Reading the interface of a minibinder against a Dyadobacter MORN repeat variant

The starting design is a three-helix minibinder of 77 residues. Its target is a MORN repeat variant from Dyadobacter, shown here as what may be one domain of the protein.

Target sequence: MKRYHLVFIFLLSLAENAFGQSAALFFQSADIGNARTDSSIRDVWPQKFGKYMRIKYTNGDKTKILKDSVWGFRSRKGRLYRMYKGEPYQFVVKDGYIKYYYDTFALTEPTIIPVTEARYSATLDSPIVFSKKKARRK

Starting design: SRRLIRELERLMREMREYFLAIYKYLRRRGNGGSDSDFDNFYGNFNPADLDEDDLRDIIRKARRDLARYRRILRELL

Predicted structure:
């Protein structure tokens, strides 16, 4: 790989972080790719010890919505989360399965070293389990 | 259950100390968030609205998180 390619990738990363992405609520998994996501949401914060998602809007207004009413969310930093049994799971889509980092949302958002075991599901709507083999059977 | 609430409050104070120590380390390396992030994640719930089963479940989760934060900080140092 050429030396300036690494610098270019690094600069693209800084530019993306500098511009940020708006937060979003996903009421179903299909909403992830929807360009019609509400752009007025600035921050989404699931309560750790409660039943609500906190939402802060770009105009400064704040509200709460039940965790059970959302499929997932995108954080202010652009990370994707699925809400599963009251907990936020950051996820990435892989070939043939979904990989999750069961984690403390508070530590992942400021770019903390991940320390959790991976979890898996066959689809964005199937159960989250401990192994890829178990994910395919459900 | 005043005893369970006091135990949870003790755990929250201790978790906050480890959480902020982790953030201090991350900020020295050019990463990290705001000191208010702990309060945003763990605050704004009323323990008096919870029955004993809910309190015990939350205490168990808080002890788990505290153990994780201790391990994370140890590995960062």
């Amino acid at each position: 790989m050429k030396r300036y390619h690494l610098v270019f990738i690094f600069l693209l990363s800084l530019a993306e972080n500098a511009f940020g992405q708006s937060a979003a609520l996903f009421f179903q998994s299909a909403d992830i790719g929807n360009a019609r996501t509400d752009s007025s949401i600035r921050d989404v914060w699931p309560q750790k010890f409660g039943k609500y998602m906190r939402i802060k809007y770009t105009n400064g207004d704040k509200t709460k919505i039940l965790k059970d009413s959302v499929w997932g969310f995108r954080s202010r930093k652009g990370r994707l989360y699925r809400m599963y049994k009251g907990e936020p799971y950051q996820f990435v889509v892989k070939d043939g399965y979904i990989k999750y980092y069961y984690d403390t949302f508070a530590l992942t958002e400021p770019t903390i070293i991940p320390v959790t075991e991976a979890r898996y599901s066959a689809t964005l709507d199937s159960p989250i389990v401990f192994s890829k083999k178990k994910a395919r059977r459900k | 259950s005043r005893r369970l609430i006091r135990e949870l409050e003790r755990l929250m104070r201790e978790m906050r100390e480890y959480f902020l120590a982790i953030y201090k380390y991350l900020r020295r390396r050019g990463n990290g968030g705001s000191d208010s992030d702990f309060d945003n994640f763990y605050g704004n719930f009323n323990p008096a609205d919870l029955d004993e089963d809910d309190l015990r479940d939350i205490i168990r989760k808080a002890r788990r998180d505290l153990a994780r934060y201790r391990r994370i900080l140890r590995e960062l140092l």

All structures here are computed, as is every judgement that binding goes up, goes down or stays the same; nothing is measured.

The binder sits mainly on two target loops. In one, target F49 is surrounded by binder M12, M15, Y42, F45, I58 and A62, while neighbouring K48 forms a salt bridge with binder D65. In the other, target A106 and L107 meet binder F19 and Y23. Binder F41, on helix 2, spans the two, packing against target F105 and A106 and making a backbone hydrogen bond with K48. Each variant is compared with the working design, the best one up to that point.

1. With F19M+N40R, predicted binding rises. Binder M19 covers target A106 and L107 much as the phenylalanine does. Position 40 changes more: the asparagine offers a backbone hydrogen bond to target R54, whereas arginine, in a shifted pose, forms a salt bridge with target D43, bonds through the backbone to W45 and packs against W45 and F105. Its long, charged side chain plausibly suits this acidic and aromatic patch despite target R76 nearby, but the replacements cannot be credited separately. Both enter the working design.

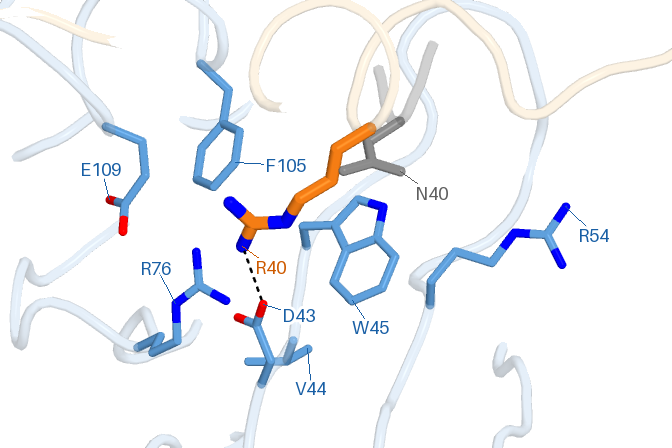
N40R beside target D43, W45, R54, R76 and F105, with the old side chain gray, the new one orange and target residues blue. In every panel, a dashed line is a polar contact in that particular model; the description keeps to bonds found in a majority of the models.

2. What F41Y does, in the model, is boost binding. The binder's ring still lies against target P46, Q47, K48, F105 and A106, and the backbone bond to K48 survives. The added hydroxyl reaches target E87, so the likely benefit is a hydrogen bond gained with the ring's packing intact. Y41 is carried forward.

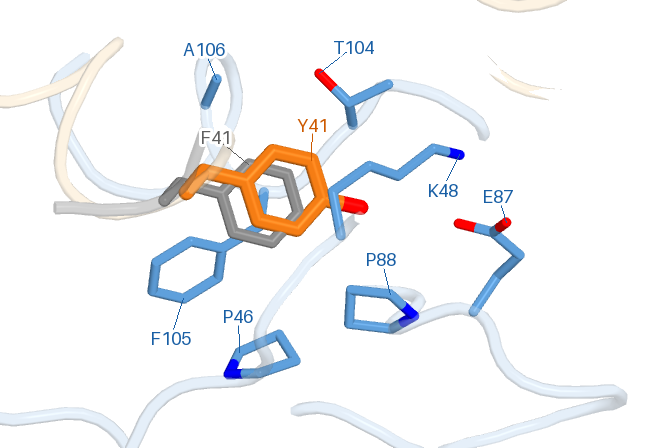
F41Y among target P46, K48, E87, F105 and A106.

3. D37K is predicted to make no real difference to binding. The binder's aspartate rests against target P110; lysine instead lies along F105 and T108 and hydrogen bonds to the F105 backbone. The pose shifts, bringing binder L26 onto target E109 and I112 while binder Y23 leaves P110 and T111. Gains and losses may simply cancel, and D37 stays.

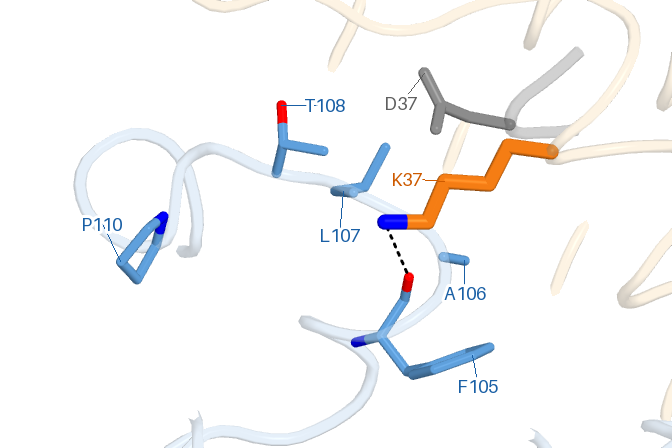
D37K near target F105, T108 and P110.

4. The G33N+Y42A variant, modelled with the target, appears to bind more weakly. Binder N33 packs against target T108 and E109, where glycine only grazes P110 and T111. Alanine at binder position 42 still touches target F49 but loses the tyrosine's contact with K48, and the pose moves. Removing the large ring is a plausible cost, though the loop replacement could also contribute. Neither is kept.

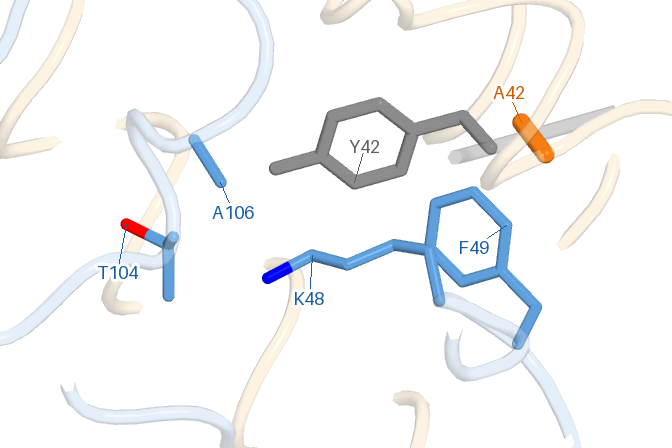
Y42A beside target K48 and F49.

5. With R40L, modelled binding drops. Leucine still packs against target W45 but gives up the D43 salt bridge, the backbone bond to W45 and the contact with F105. Next door, binder Y41 loses its packing on target P46, Q47 and K48. Hydrophobic contact alone seems insufficient at this position, and R40 remains.

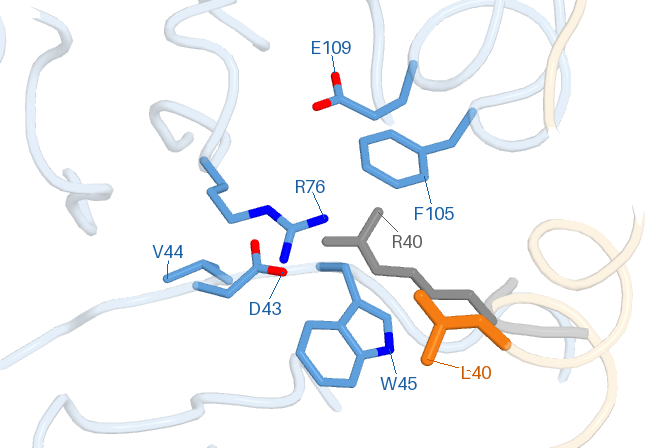
R40L with target D43, W45, R76 and F105.

6. What R40D is predicted to do is leave binding about where it is. The charge reversal costs the bridge to target D43, but the pose shifts and aspartate pairs with target R54 and K62 while still touching W45. Taken with the leucine result, this suggests that binder position 40 benefits from a charged partner, and that the target offers partners of either sign. The working design keeps arginine.

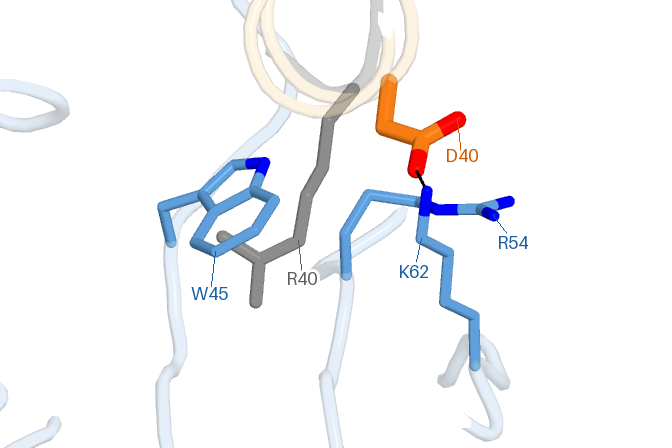
R40D with target W45, R54 and K62, the old binder laid onto the new pose.

7. D65E+L76Y is expected to impair binding. Binder E65 keeps the salt bridge to target K48 and adds a hydrogen bond to T104, while binder Y76 reaches target V115, where leucine has no steady partner. These local gains do not explain the result. Elsewhere, binder R40 loses target F105 and binder Y41 loses Q47, which may matter more. The pair is dropped.

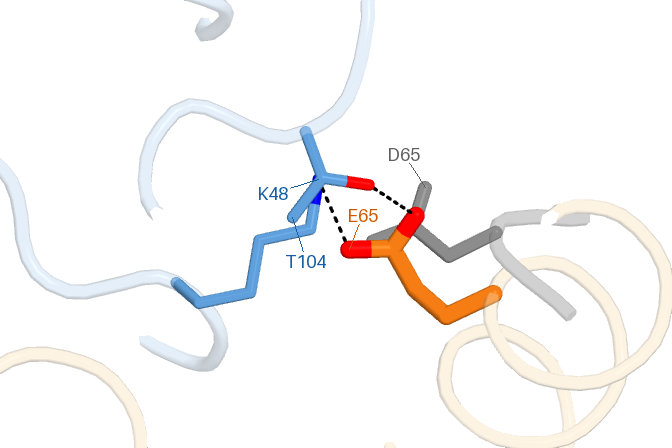
D65E next to target K48 and T104.

8. Modelled in the complex, Y41M looks like a weaker binder. Methionine preserves the backbone bond to target K48 and touches L107, but loses the hydrogen bond to E87 and the packing against P46, Q47, K48, F105 and A106. A flexible chain apparently cannot stand in for a broad, flat ring between these loops, so Y41 stays.

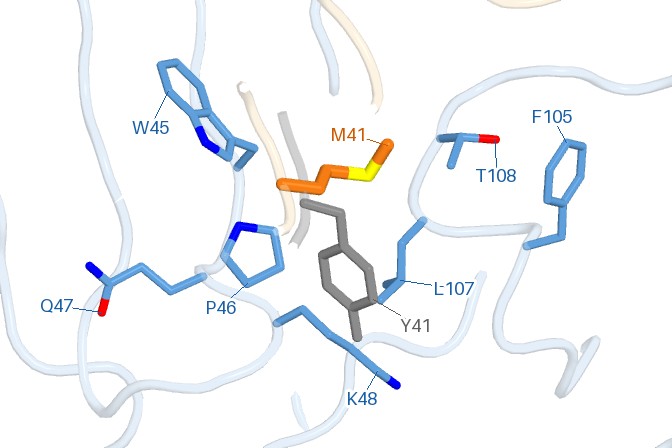
Y41M among target P46, Q47, K48, F105 and L107.

9. With F45Y, computed binding holds steady. Either ring on this binder loop packs against target F49, and the new hydroxyl finds no hydrogen bond on the target. That may be why the same replacement that helps at position 41 adds nothing here. Binder F45 is retained.

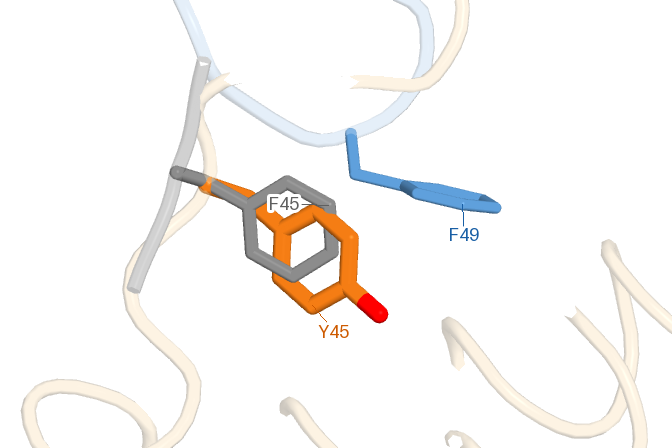
F45Y against target F49.

10. What S34D does, by prediction, is strengthen binding. Neither serine nor aspartate at this binder loop position has a steady target contact in this comparison. The pose shifts, with binder M19 gaining target A106 and binder L26 moving from I113 to E109 and I112. Much the same rearrangement accompanies D37K without benefit, so the contacts leave the gain unexplained. D34 joins the working design.

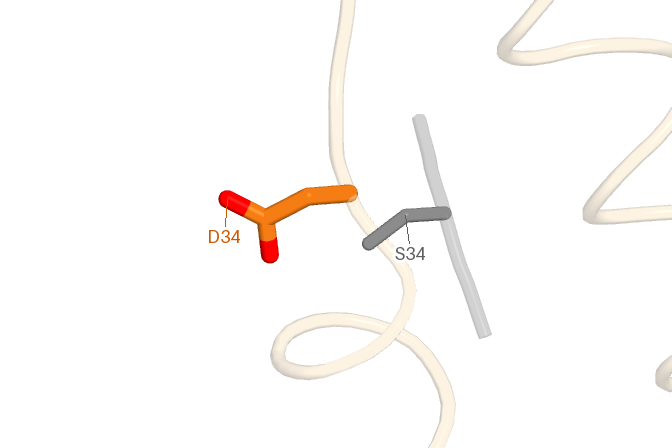
S34D, with no target residue close enough to be drawn.

11. Y23R+K61Y is predicted to impair binding. Binder Y23 hydrogen bonds to the backbone of target A106, and arginine exchanges that bond for packing against T108. Binder position 61 only brushes target F49, whether lysine or tyrosine. The lost hydrogen bond is the likelier cause, although it is not tested alone. Both replacements are set aside.

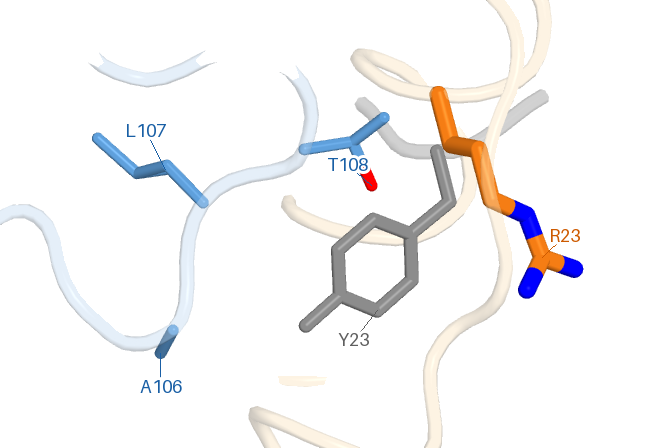
Y23R near target A106, L107 and T108.

12. The Y41K+Y42V variant is modelled as a far weaker binder. In the working design, binder Y41 packs against target P46, Q47, K48, P88, D103 and F105, with its hydrogen bond now going to D103, while binder Y42 covers target K48 and F49. The variant cannot be placed reliably, so its contacts are unknown. Losing adjacent rings and putting a positive charge near target K48 could both hurt. The tyrosines stay.

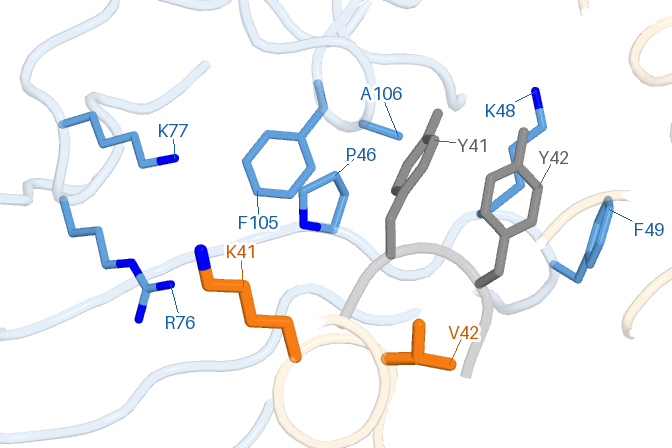
Y41K+Y42V laid onto the earlier design's pose, with target P46, K48, F49, F105 and A106.

13. With N31L, predicted binding rises. Asparagine in this binder loop hardly reaches target E109, whereas leucine packs against it, presumably along the nonpolar part of the glutamate. Binder I72 also gains contact with target P114. Closer packing at the edge of the interface may account for the improvement, and L31 is carried forward.

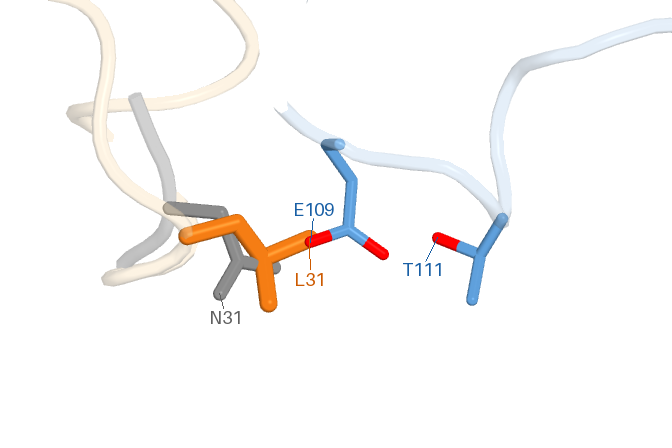
N31L beside target E109 and T111.

14. What Y42D+R68N does, in the model, is reduce binding sharply. It removes the binder ring covering target K48 and F49, along with an arginine that hydrogen bonds to the backbone of target Y102 and D103 and forms a salt bridge with E117. No dependable pose emerges. Aspartate is probably a poor neighbour for F49, and asparagine lacks arginine's reach and charge, but their shares of the loss are unknown. Neither is adopted.

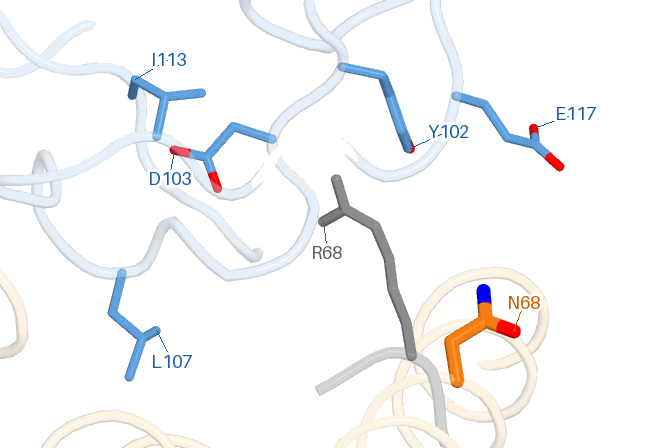
R68N with target Y102, D103 and E117.

15. D37A+F45W is expected to weaken binding. Binder D37 by now forms a salt bridge with target K77; alanine loses it and packs against target F105, A106, E109 and P110. Binder W45 still meets target F49, but the pose shifts, taking binder I22 off target L107 and L26 off E109 and I112. Since lysine at position 37 is tolerated in an earlier design, the missing acid is not a sure explanation, and tryptophan's bulk may contribute. The working design is unchanged.

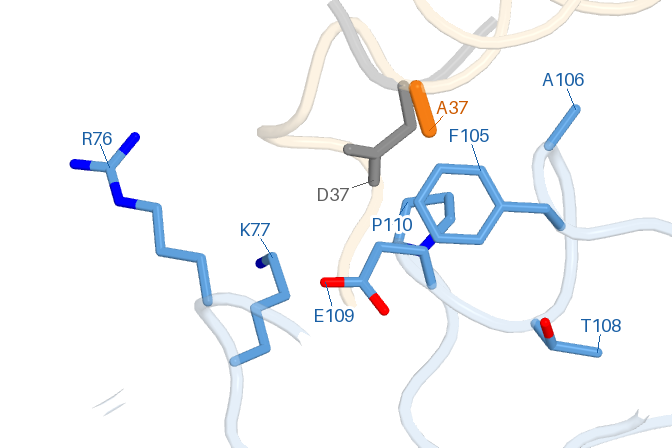
D37A among target K77, F105, A106, E109 and P110.

16. The S36Q+I58V variant appears, as modelled, to bind about equally well. Glutamine gives up the hydrogen bond from binder S36 to target R76 and only skims that residue, while the smaller binder V58 still packs against target F49. Unless the effects offset each other, both positions have some latitude. S36 and I58 remain.

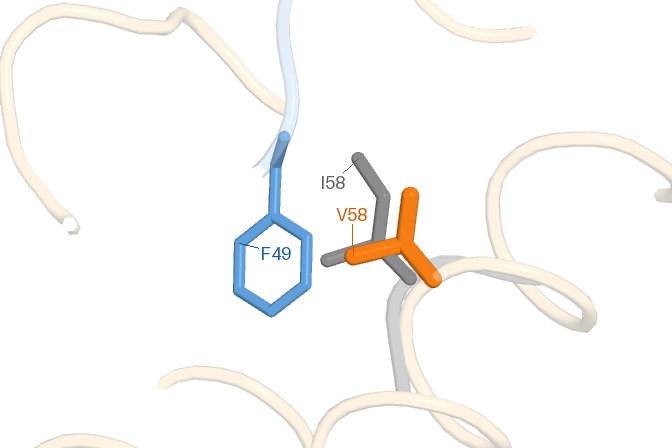
I58V against target F49.

17. With D35V, modelled binding holds steady. Neither side chain at this helix 2 position makes lasting contact with the target, which probably explains the tolerance. Binder D34 loses a salt bridge it has acquired with target R76, and binder Y41 loses target A106, at no evident cost. D35 stays.

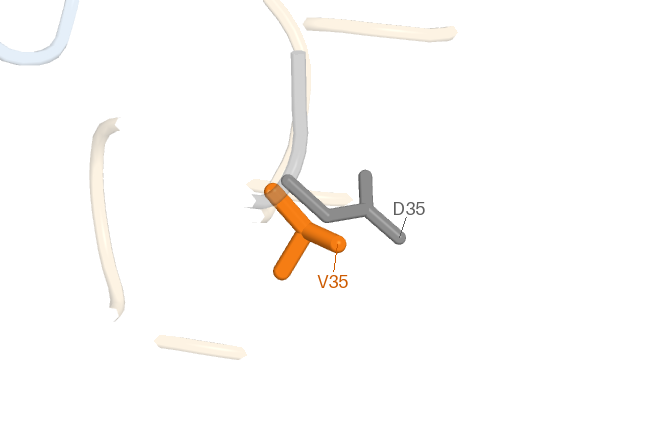
D35V, with no target residue near enough to be drawn.

The best design overall is that of variant 13, carrying F19M+N31L+S34D+N40R+F41Y. It is predicted to bind far better than the starting design, and its interface is modelled with confidence.

Final design: SRRLIRELERLMREMREYMLAIYKYLRRRGLGGDDSDFDRYYGNFNPADLDEDDLRDIIRKARRDLARYRRILRELL

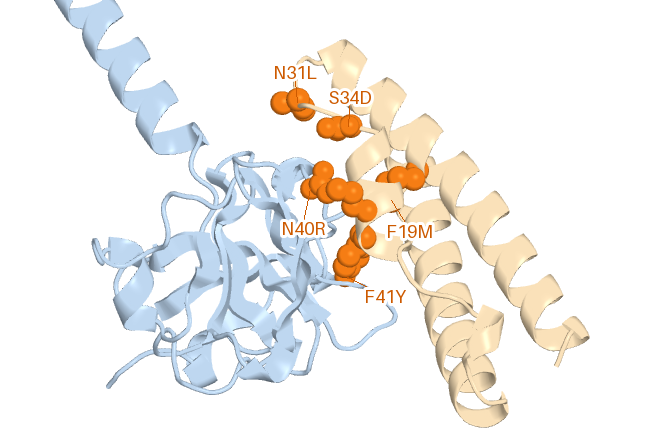
The whole final complex, with the target pale blue, the binder pale orange and the side chains that differ from the start as orange spheres.

The predictions favor an aromatic ring at binder position 41, between the target's K48 and F105 loops, and preferably tyrosine, whose hydroxyl can reach E87 or D103. They also favor keeping Y42 over target K48 and F49, though every replacement there comes paired with another. Binder F45 and I58 complete the nonpolar cover of F49, with tyrosine and valine, respectively, tolerated. Across the interface, binder M19, I22 and Y69 pack against target L107, Y23 bonds to the A106 backbone, and leucines at 26 and 31 lie against target E109.

Around this packing, the models favor charges with partners. Binder position 40 takes arginine toward target D43, or aspartate toward R54 and K62. Binder D65 pairs with target K48, and R68 with E117. Aspartate is preferred at binder position 34, which in the final model bridges to target R76 and K77, although those contacts are not shown to cause its benefit.

The predictions argue against a non-aromatic side chain at 41 or a purely hydrophobic one at 40 and, less certainly, against giving up Y23, Y42 or R68. New contacts alone do not guarantee stronger predicted binding, particularly when the packing around position 41 loosens as they form.